User: The target is Immunity protein 70 from Sphingobacteriaceae: MTGLKVGPIFYGIGTGSFLHCFFSNIAYHLEGNRWGNIYPTLMNKLYKGNLPNGDINKAKKELEEIKERFKMIMPDQVIWDIENPEQRPPWGDKIAERITNLSNYFYTSDGKDLFDVLFTSFETALKVKKDVSITSL

The starting design is a 79-residue minibinder: LHILRKKVKNLIEEFFKTGEEVLERFKKGKASDEALRKVIAVPTGREVFQEQLRNAKTRKQLERLYREVKRRLDELRAL

Predicted complex (target, then binder):
């Protein structure tokens, strides 16, 4: 299980491949295949393993913009992996009707909206003055 | 360990299949947001369970995984 660690708190997400899928769609759709060109705090700090506490407000603003821009991207445009953009997600194309764009496409293994988990982890980390790290259990 | 590993593998596939059946039923009627989120989580949950099965090396790990998959499957069956 890969997730976000804020001090002693762990926010479960899914597999490392699933998390890579989320960031691949940012780079592919929003950054013109140039990883971290527009959203370097998320793409080059958080995804590389650790988001320093002093960068969390900047990462939060990046994530807010990403969520808004994902509203314009239809679910059938999702890619699995930016290095293999023709590869479809391993769960196939059967999705719930309420998934209408990439802003509501990504759910953790325990059914939480991935954007909500990320925002919650950022808010917690600001409150307790800790970094946000990517950890596998 | 071989027999237990096969049992867990089969249970993970039953979890996924049951999730697809519940999702299809929910498309024909109304579902609460909470119930729908449990079904939407099934594809990601299957991937995690498959990873945990690949990494499991002991009977205790396999038994714990079996119980967690069974808990999630029972939850889907109650929807």
């Amino acid at each position: 299980m890969t997730g976000l660690k804020v001090g002693p708190i762990f926010y479960g997400i899914g597999t490392g491949s699933f998390l890579h899928c989320f960031f691949s769609n940012i780079a592919y759709h929003l950054e013109g295949n140039r990883w971290g060109n527009i959203y370097p705090t998320l793409m080059n700090k958080l995804y590389k393993g650790n988001l320093p506490n002093g960068d969390i407000n900047k990462a939060k603003k990046e994530l807010e913009e990403i969520k808004e821009r994902f509203k314009m991207i239809m679910p059938d445009q999702v890619i699995w992996d930016i290095e293999n953009p023709e590869q479809r997600p391993p769960w196939g194309d059967k999705i719930a009707e309420r998934i209408t764009n990439l802003s509501n496409y990504f759910y953790t293994s325990d059914g939480k909206d991935l954007f909500d988990v990320l925002f919650t982890s950022f808010e917690t980390a600001l409150k307790v003055k800790k970094d946000v790290s990517i950890t596998s259990l | 360990l071989h027999i237990l590993r096969k049992k867990v593998k089969n249970l993970i596939e039953e979890f996924f299949k049951t999730g697809e059946e519940v999702l299809e039923r929910f498309k024909k009627g109304k579902a609460s947001d909470e119930a729908l989120r449990k079904v939407i989580a099934v594809p990601t949950g299957r991937e995690v369970f498959q990873e945990q099965l690949r990494n499991a090396k002991t009977r205790k790990q396999l038994e714990r995984l079996y119980r967690e998959v069974k808990r999630r499957l029972d939850e889907l069956r109650a929807l």

Where does it sit on the target?

Expert: Mostly, its second helix lies against target loops. Binder Thr44 touches target Phe18, Thr108 and Ser109 and hydrogen-bonds to the Tyr107 backbone. Binder Ile40 meets target Ala96, Ile99 and Tyr107, while binder Asp33 forms a salt bridge with target Arg98. All structures and binding effects here are predictions, not experimental findings.

User: What happens with the binder swaps P43F and T44P?

Expert: The pair is predicted to be deleterious against the reference, meaning the best design so far, currently the start. Binder Pro43 originally rests on target Trp91, but the variant has no reliable pose. Proline at 44 removes threonine's hydroxyl and may distort the helix, though either swap could be responsible.

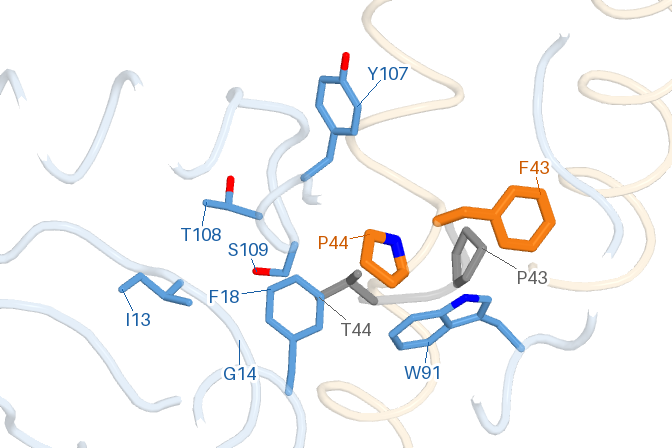
T44P and P43F overlaid on the reference pose near target Phe18, Trp91 and Tyr107, with old side chains gray, new ones orange and target residues blue. Dashes in these pictures mark polar contacts in a single prediction; the text goes by what most predictions agree on, which may be fewer bonds.

User: How does R37Y fare?

Expert: It underperforms in silico. Binder Arg37 only grazes target Gly111, yet with tyrosine the binder cannot be placed confidently. That faint contact does not explain the result.

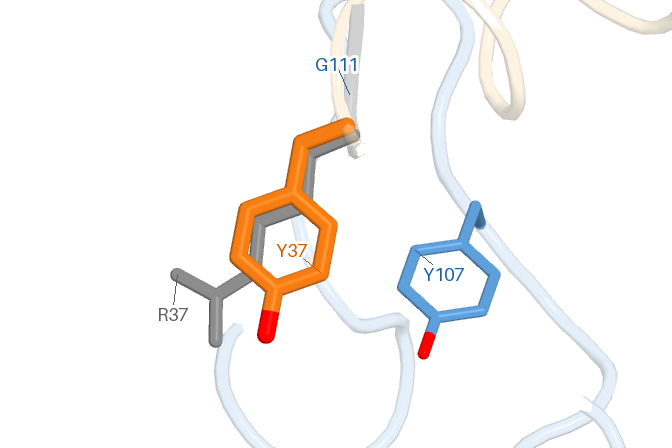
R37Y with target Tyr107 and Gly111.

User: And K27I with A41W?

Expert: This step is predicted to be deleterious. Binder Lys27 skims target Ile95 and Glu97, and binder Ala41 skims the target loop from Thr108 to Gly111. After the swaps, the pose is uncertain. Tryptophan may crowd that loop, but its effect is not isolated.

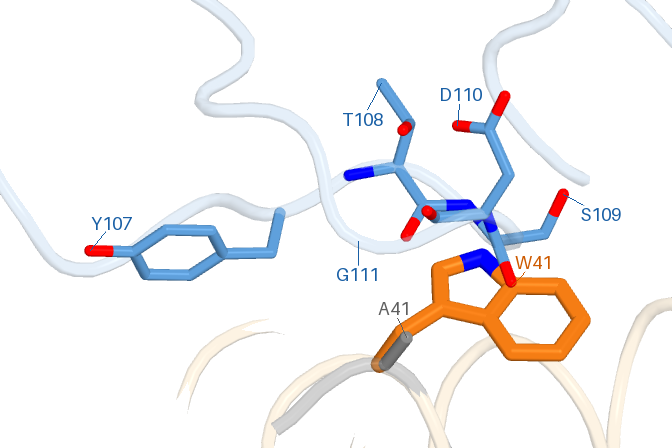
A41W overlaid on the reference pose beside target Tyr107 through Gly111.

User: What about L36V and A78K?

Expert: They are predicted to be neutral, so the reference stays. Binder Val36 still reaches target Arg98, suggesting that a shorter hydrophobic side chain suffices. Binder position 78 has no lasting target contact with either residue.

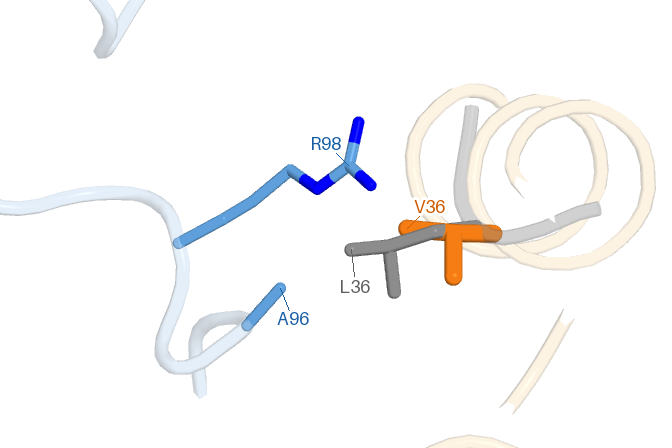
L36V with target Ala96 and Arg98.

User: What does A41I do alone?

Expert: It underperforms in silico. Alanine's light touch on the target loop around Asp110 gives way to an unresolved pose. Isoleucine branches close to the backbone and probably needs more room than the loop allows.

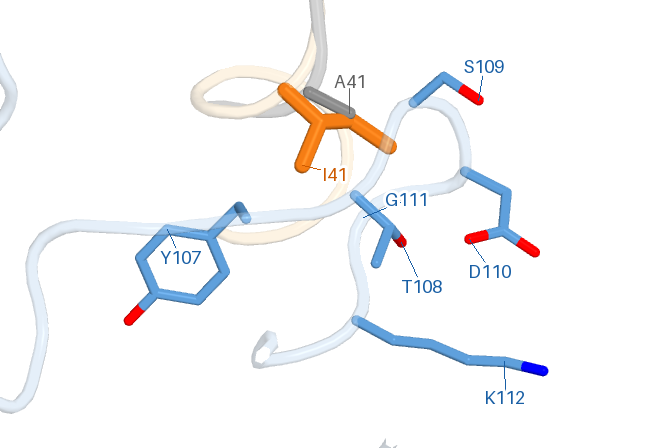
A41I beside target Tyr107 through Lys112.

User: And A41L together with T44A?

Expert: The combination is predicted to be deleterious, and no dependable pose emerges. Leucine adds bulk beside the same loop, while alanine lacks the hydroxyl and methyl that binder Thr44 offers to target Tyr107 and its neighbours. Either change could matter.

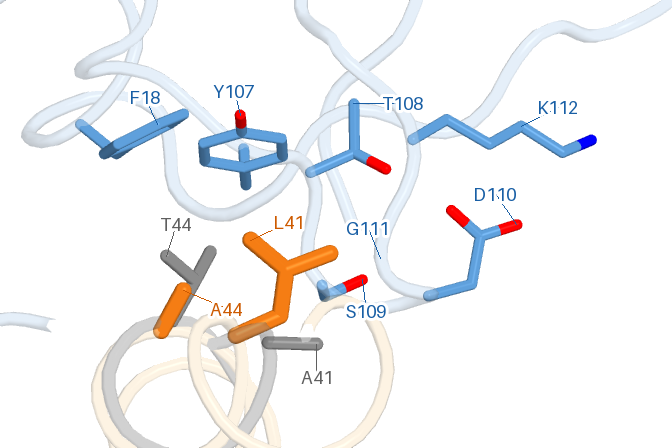
T44A and A41L overlaid on the reference pose near target Phe18 and Tyr107 through Lys112.

User: How do F16K and G45N compare with the reference?

Expert: They underperform in silico. Binder Phe16 has no stable target contact, and binder Gly45 only brushes target Ser109, yet the variant's placement is uncertain. Losing an aromatic ring might disturb the binder's own packing, but the contacts cannot settle the cause.

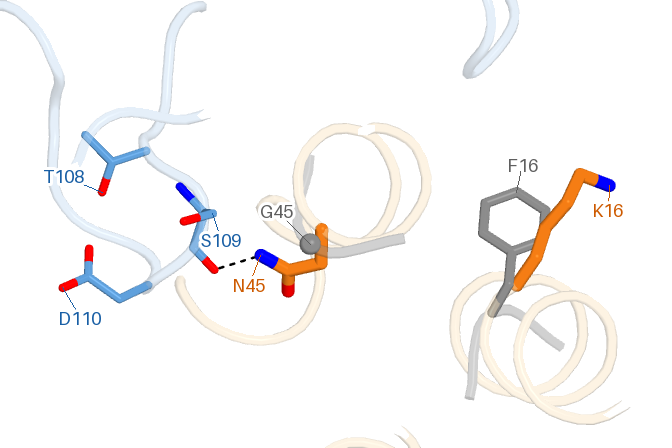
G45N and F16K with target Thr108, Ser109 and Asp110.

User: What about A41N?

Expert: It is predicted to be deleterious. Where alanine sits lightly against the target loop, asparagine yields no convincing pose. Its amide could form hydrogen bonds, but polarity apparently does not compensate for the added size.

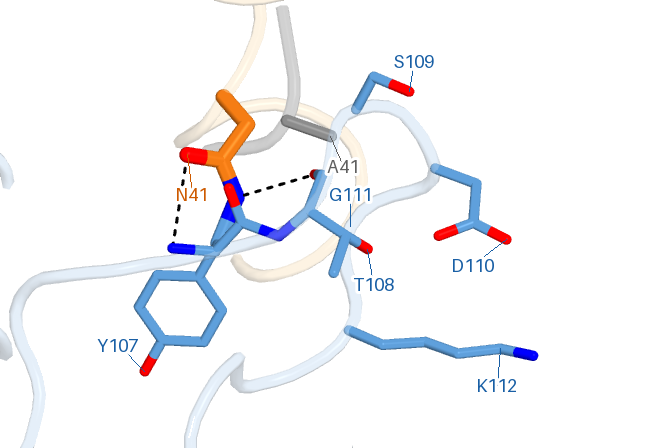
A41N beside target Tyr107 through Lys112.

User: And A41F with V48I?

Expert: That pair underperforms in silico. Binder Val48 originally lies against target Gly14, and binder Ala41 borders the target loop around Asp110. Enlarging both leaves the pose unsettled, possibly through crowding at either spot.

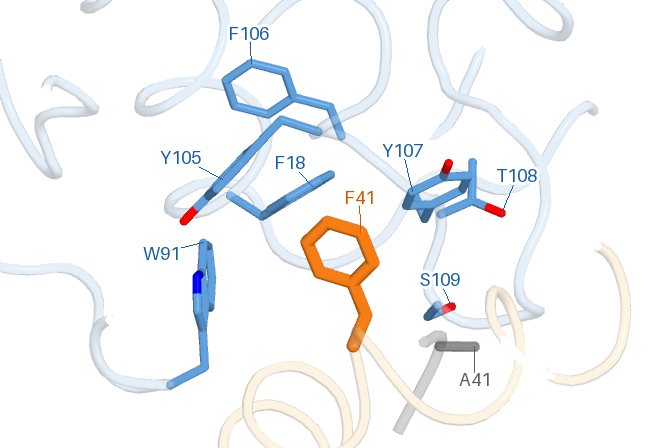
A41F with target Phe18, Trp91 and Tyr105 through Ser109.

User: What does V48I do by itself?

Expert: It too is predicted to be deleterious, with no trustworthy pose. Target Gly14 has no side chain, so binder Val48 packs against backbone. Even one extra carbon may exceed the space there.

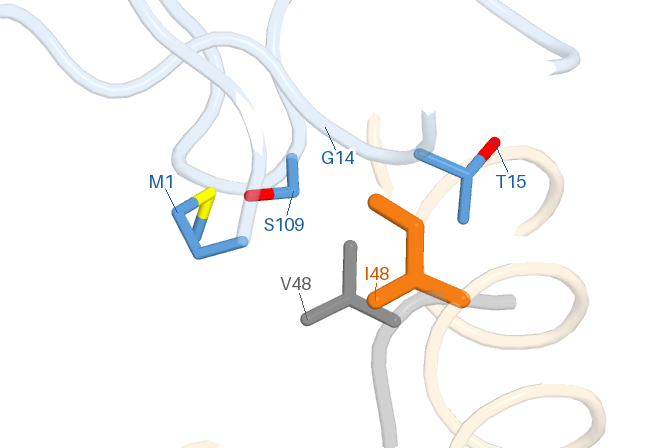
V48I with target Met1, Gly14, Thr15 and Ser109.

User: How about A41P?

Expert: It underperforms in silico. The binder no longer has a clear position beside the loop that alanine grazes. Proline is compact, but it lacks a backbone amide hydrogen and may bend the second helix.

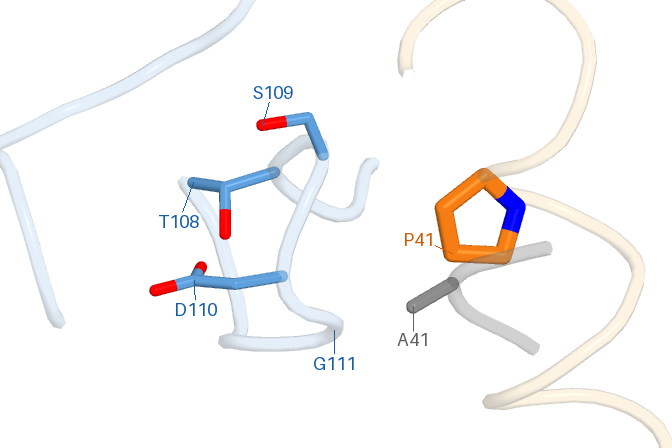
A41P beside target Thr108 through Gly111.

User: What follows from V48Y and E51Q?

Expert: The step is predicted to be deleterious. Binder Val48 meets target Gly14, and binder Glu51 lightly touches target Met1 and Thr15, whereas the variant cannot be reliably placed. Crowding by tyrosine would fit the V48I result, although the lost charge may contribute.

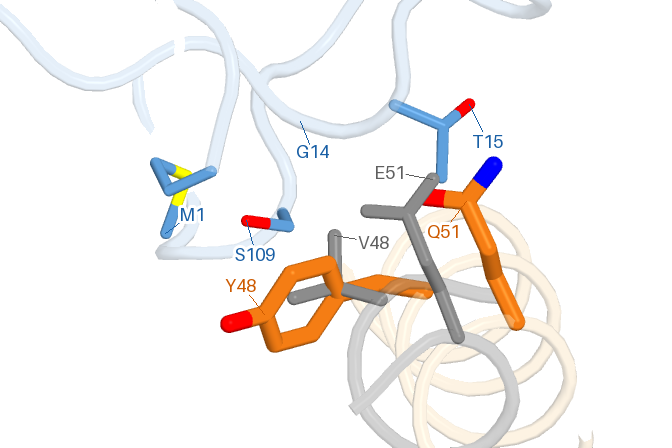
V48Y and E51Q with target Met1, Gly14 and Thr15.

User: And L23N with I40L?

Expert: This pair outperforms the reference in silico by a wide margin and replaces it. Binder Leu23 lies against target Ile95 and Ala96, whereas the new asparagine touches target Trp91 and hydrogen-bonds to the Lys94 backbone. Binder Leu40 keeps target Ile99 and Tyr107 but gives up Ala96. Binder Glu20 and Val42 also gain contact with target Trp91. An amide suits exposed loop backbone, and leucine favors a helix more than isoleucine does, but neither swap can be credited alone.

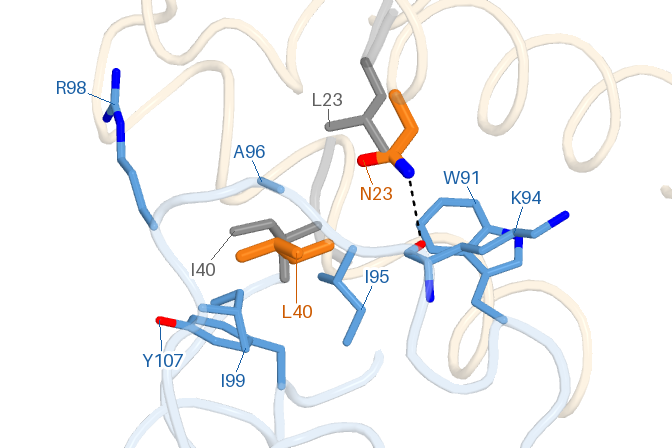
I40L and L23N with target Trp91, Lys94, Ala96, Ile99 and Tyr107.

User: What do L36I and E47M do on that background?

Expert: They are predicted to be beneficial, and both carry forward. At binder position 36, isoleucine keeps target Arg98 and drops Ala96. In the outgoing reference, binder Glu47 hydrogen-bonds to target Thr15 and touches Trp80. Methionine trades that bond for packing among target Phe18, Trp80, Pro90 and Trp91, a largely aromatic patch that plausibly suits a flexible, nonpolar chain, though the gain belongs to the pair.

Elsewhere, binder Leu40 gains target Arg98 and binder Glu51 gains target Thr15. Binder Glu20 and Asn23 leave target Trp91, and the hydrogen bond to target Lys94 disappears.

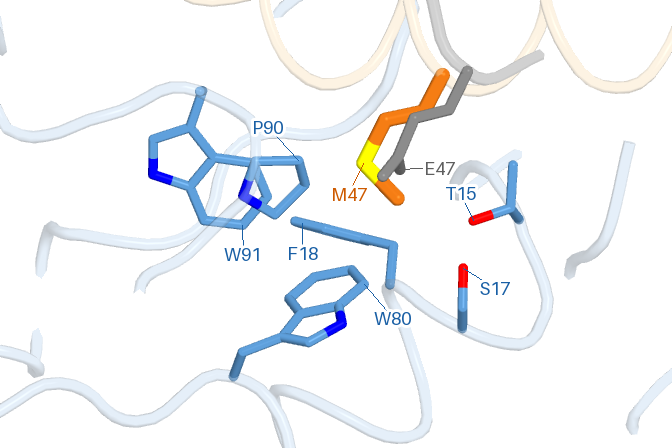
E47M with target Thr15, Phe18, Trp80, Pro90 and Trp91.

User: How about K27F and E51D?

Expert: They underperform in silico. Binder Phe27 settles against target Ile95 and Ala96, on a loop that lysine only skims. However, the shorter binder Asp51 scarcely reaches target Thr15, and binder Leu40 loses target Arg98. Those losses may outweigh the ring's new packing.

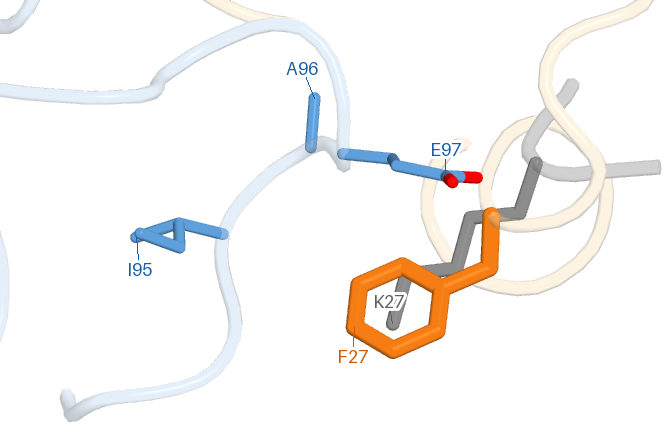
K27F with target Ile95, Ala96 and Glu97.

User: What does G45A do?

Expert: It is predicted to be strongly beneficial and gives the new reference. Binder Ala45 rests against target Ser109, which glycine hardly reaches, and binder Lys27 now meets target Glu97. The added methyl probably fills a gap while steadying the helix, since alanine is a much better helix former than glycine.

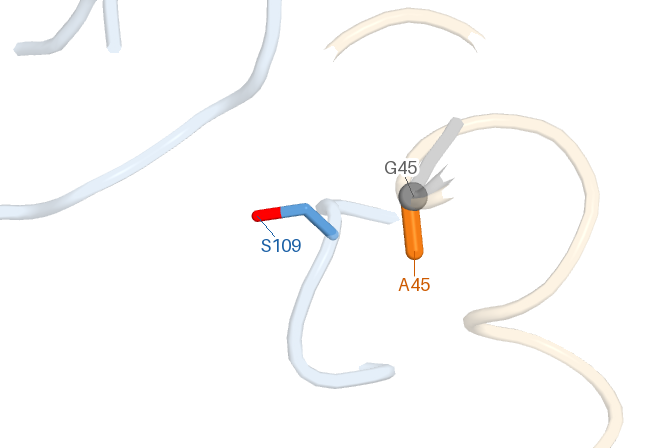
G45A with target Ser109.

User: And L40I with R72K?

Expert: The predicted effect is neutral, so neither is kept. Binder Ile40 adds target Ala96 and Gly111 to leucine's contacts, while binder Asn23 loses target Ala96. Binder Lys72 lacks arginine's hydrogen bond to the target Ser109 backbone. Gains and losses may cancel.

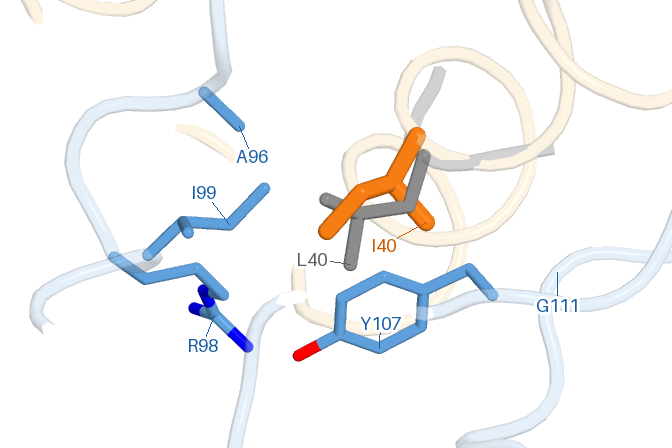
L40I with target Ala96, Arg98, Ile99, Tyr107 and Gly111.

User: How do R37Q and A45L fare?

Expert: They roughly match the reference in silico, and it stays. Binder Gln37 retains the contact that arginine now makes with target Gly111 and adds a hydrogen bond to the target Asp110 backbone. Binder Leu45 still touches target Ser109, but binder Arg72 loses its bond there. Position 45 thus seems to tolerate bulk, at least in this pairing.

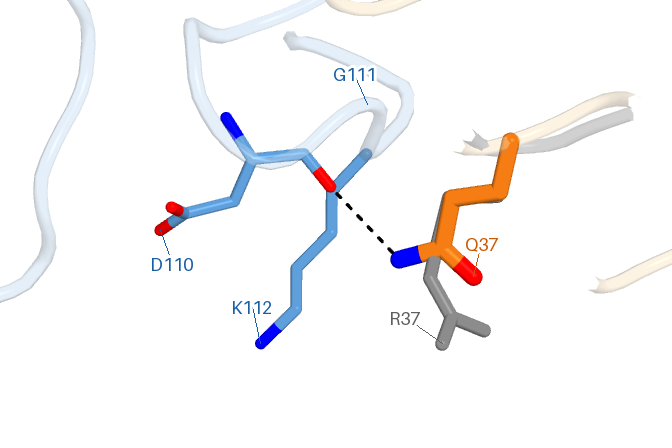
R37Q with target Asp110, Gly111 and Lys112.

User: What about F16L and A41I?

Expert: This step is predicted to be strongly deleterious. In the reference, binder Phe16 now contacts target Trp91 and binder Ala41 sits against target Asp110, but the variant has no credible pose. Crowding at 41 would agree with the earlier A41I result, though removing the aromatic ring may also cost something.

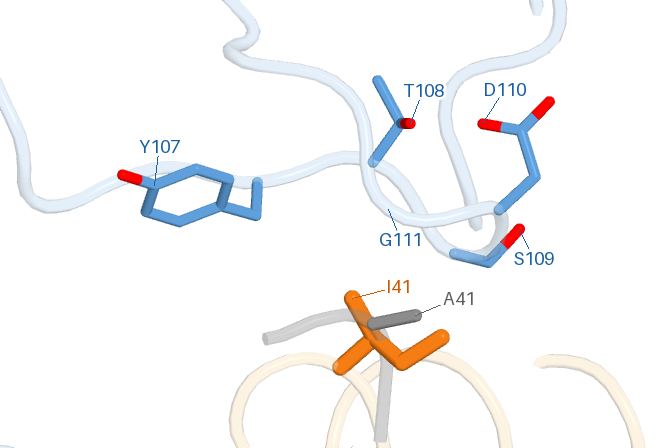
A41I beside target Tyr107 through Gly111.

User: Which design comes out best overall?

Expert: The one carrying L23N, L36I, I40L, G45A and E47M. It far outperforms the start in silico, and its interface is predicted with confidence.

Its sequence is: LHILRKKVKNLIEEFFKTGEEVNERFKKGKASDEAIRKVLAVPTARMVFQEQLRNAKTRKQLERLYREVKRRLDELRAL

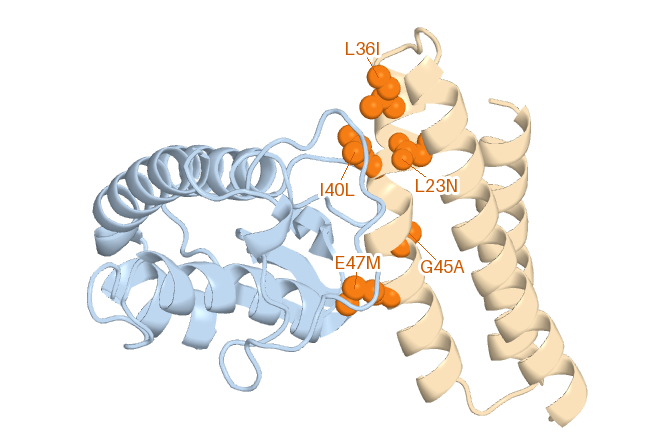
The final complex, with the target pale blue, the binder pale orange and side chains that differ from the start as orange spheres.

User: What does this target want from a binder?

Expert: The predictions favor a closely fitting second helix with mostly nonpolar contacts. Medium aliphatic side chains suit binder position 36, against target Arg98, and position 40, against target Arg98, Ile99 and Tyr107. Binder Met47 reaches the target's aromatic Phe18, Trp80 and Trp91, with binder Pro43 and Phe16 also covering that last ring. Methionine's support comes from a paired step, whereas alanine over glycine at binder position 45 is the only gain isolated to one swap.

The modelled hydrogen bonds go to target backbone, from binder Thr44 to target Tyr107 and from binder Arg72 to target Ser109. The latter is lost in two neutral steps, so it appears negotiable.

Finally, the predictions favor keeping binder Ala41 and Val48, where space looks tight, along with Pro43, Thr44 and Phe16, although those three are changed only in pairs. They disfavor tyrosine at 37, larger side chains at 48, and every replacement tried at 41, whether aliphatic, aromatic, polar or proline.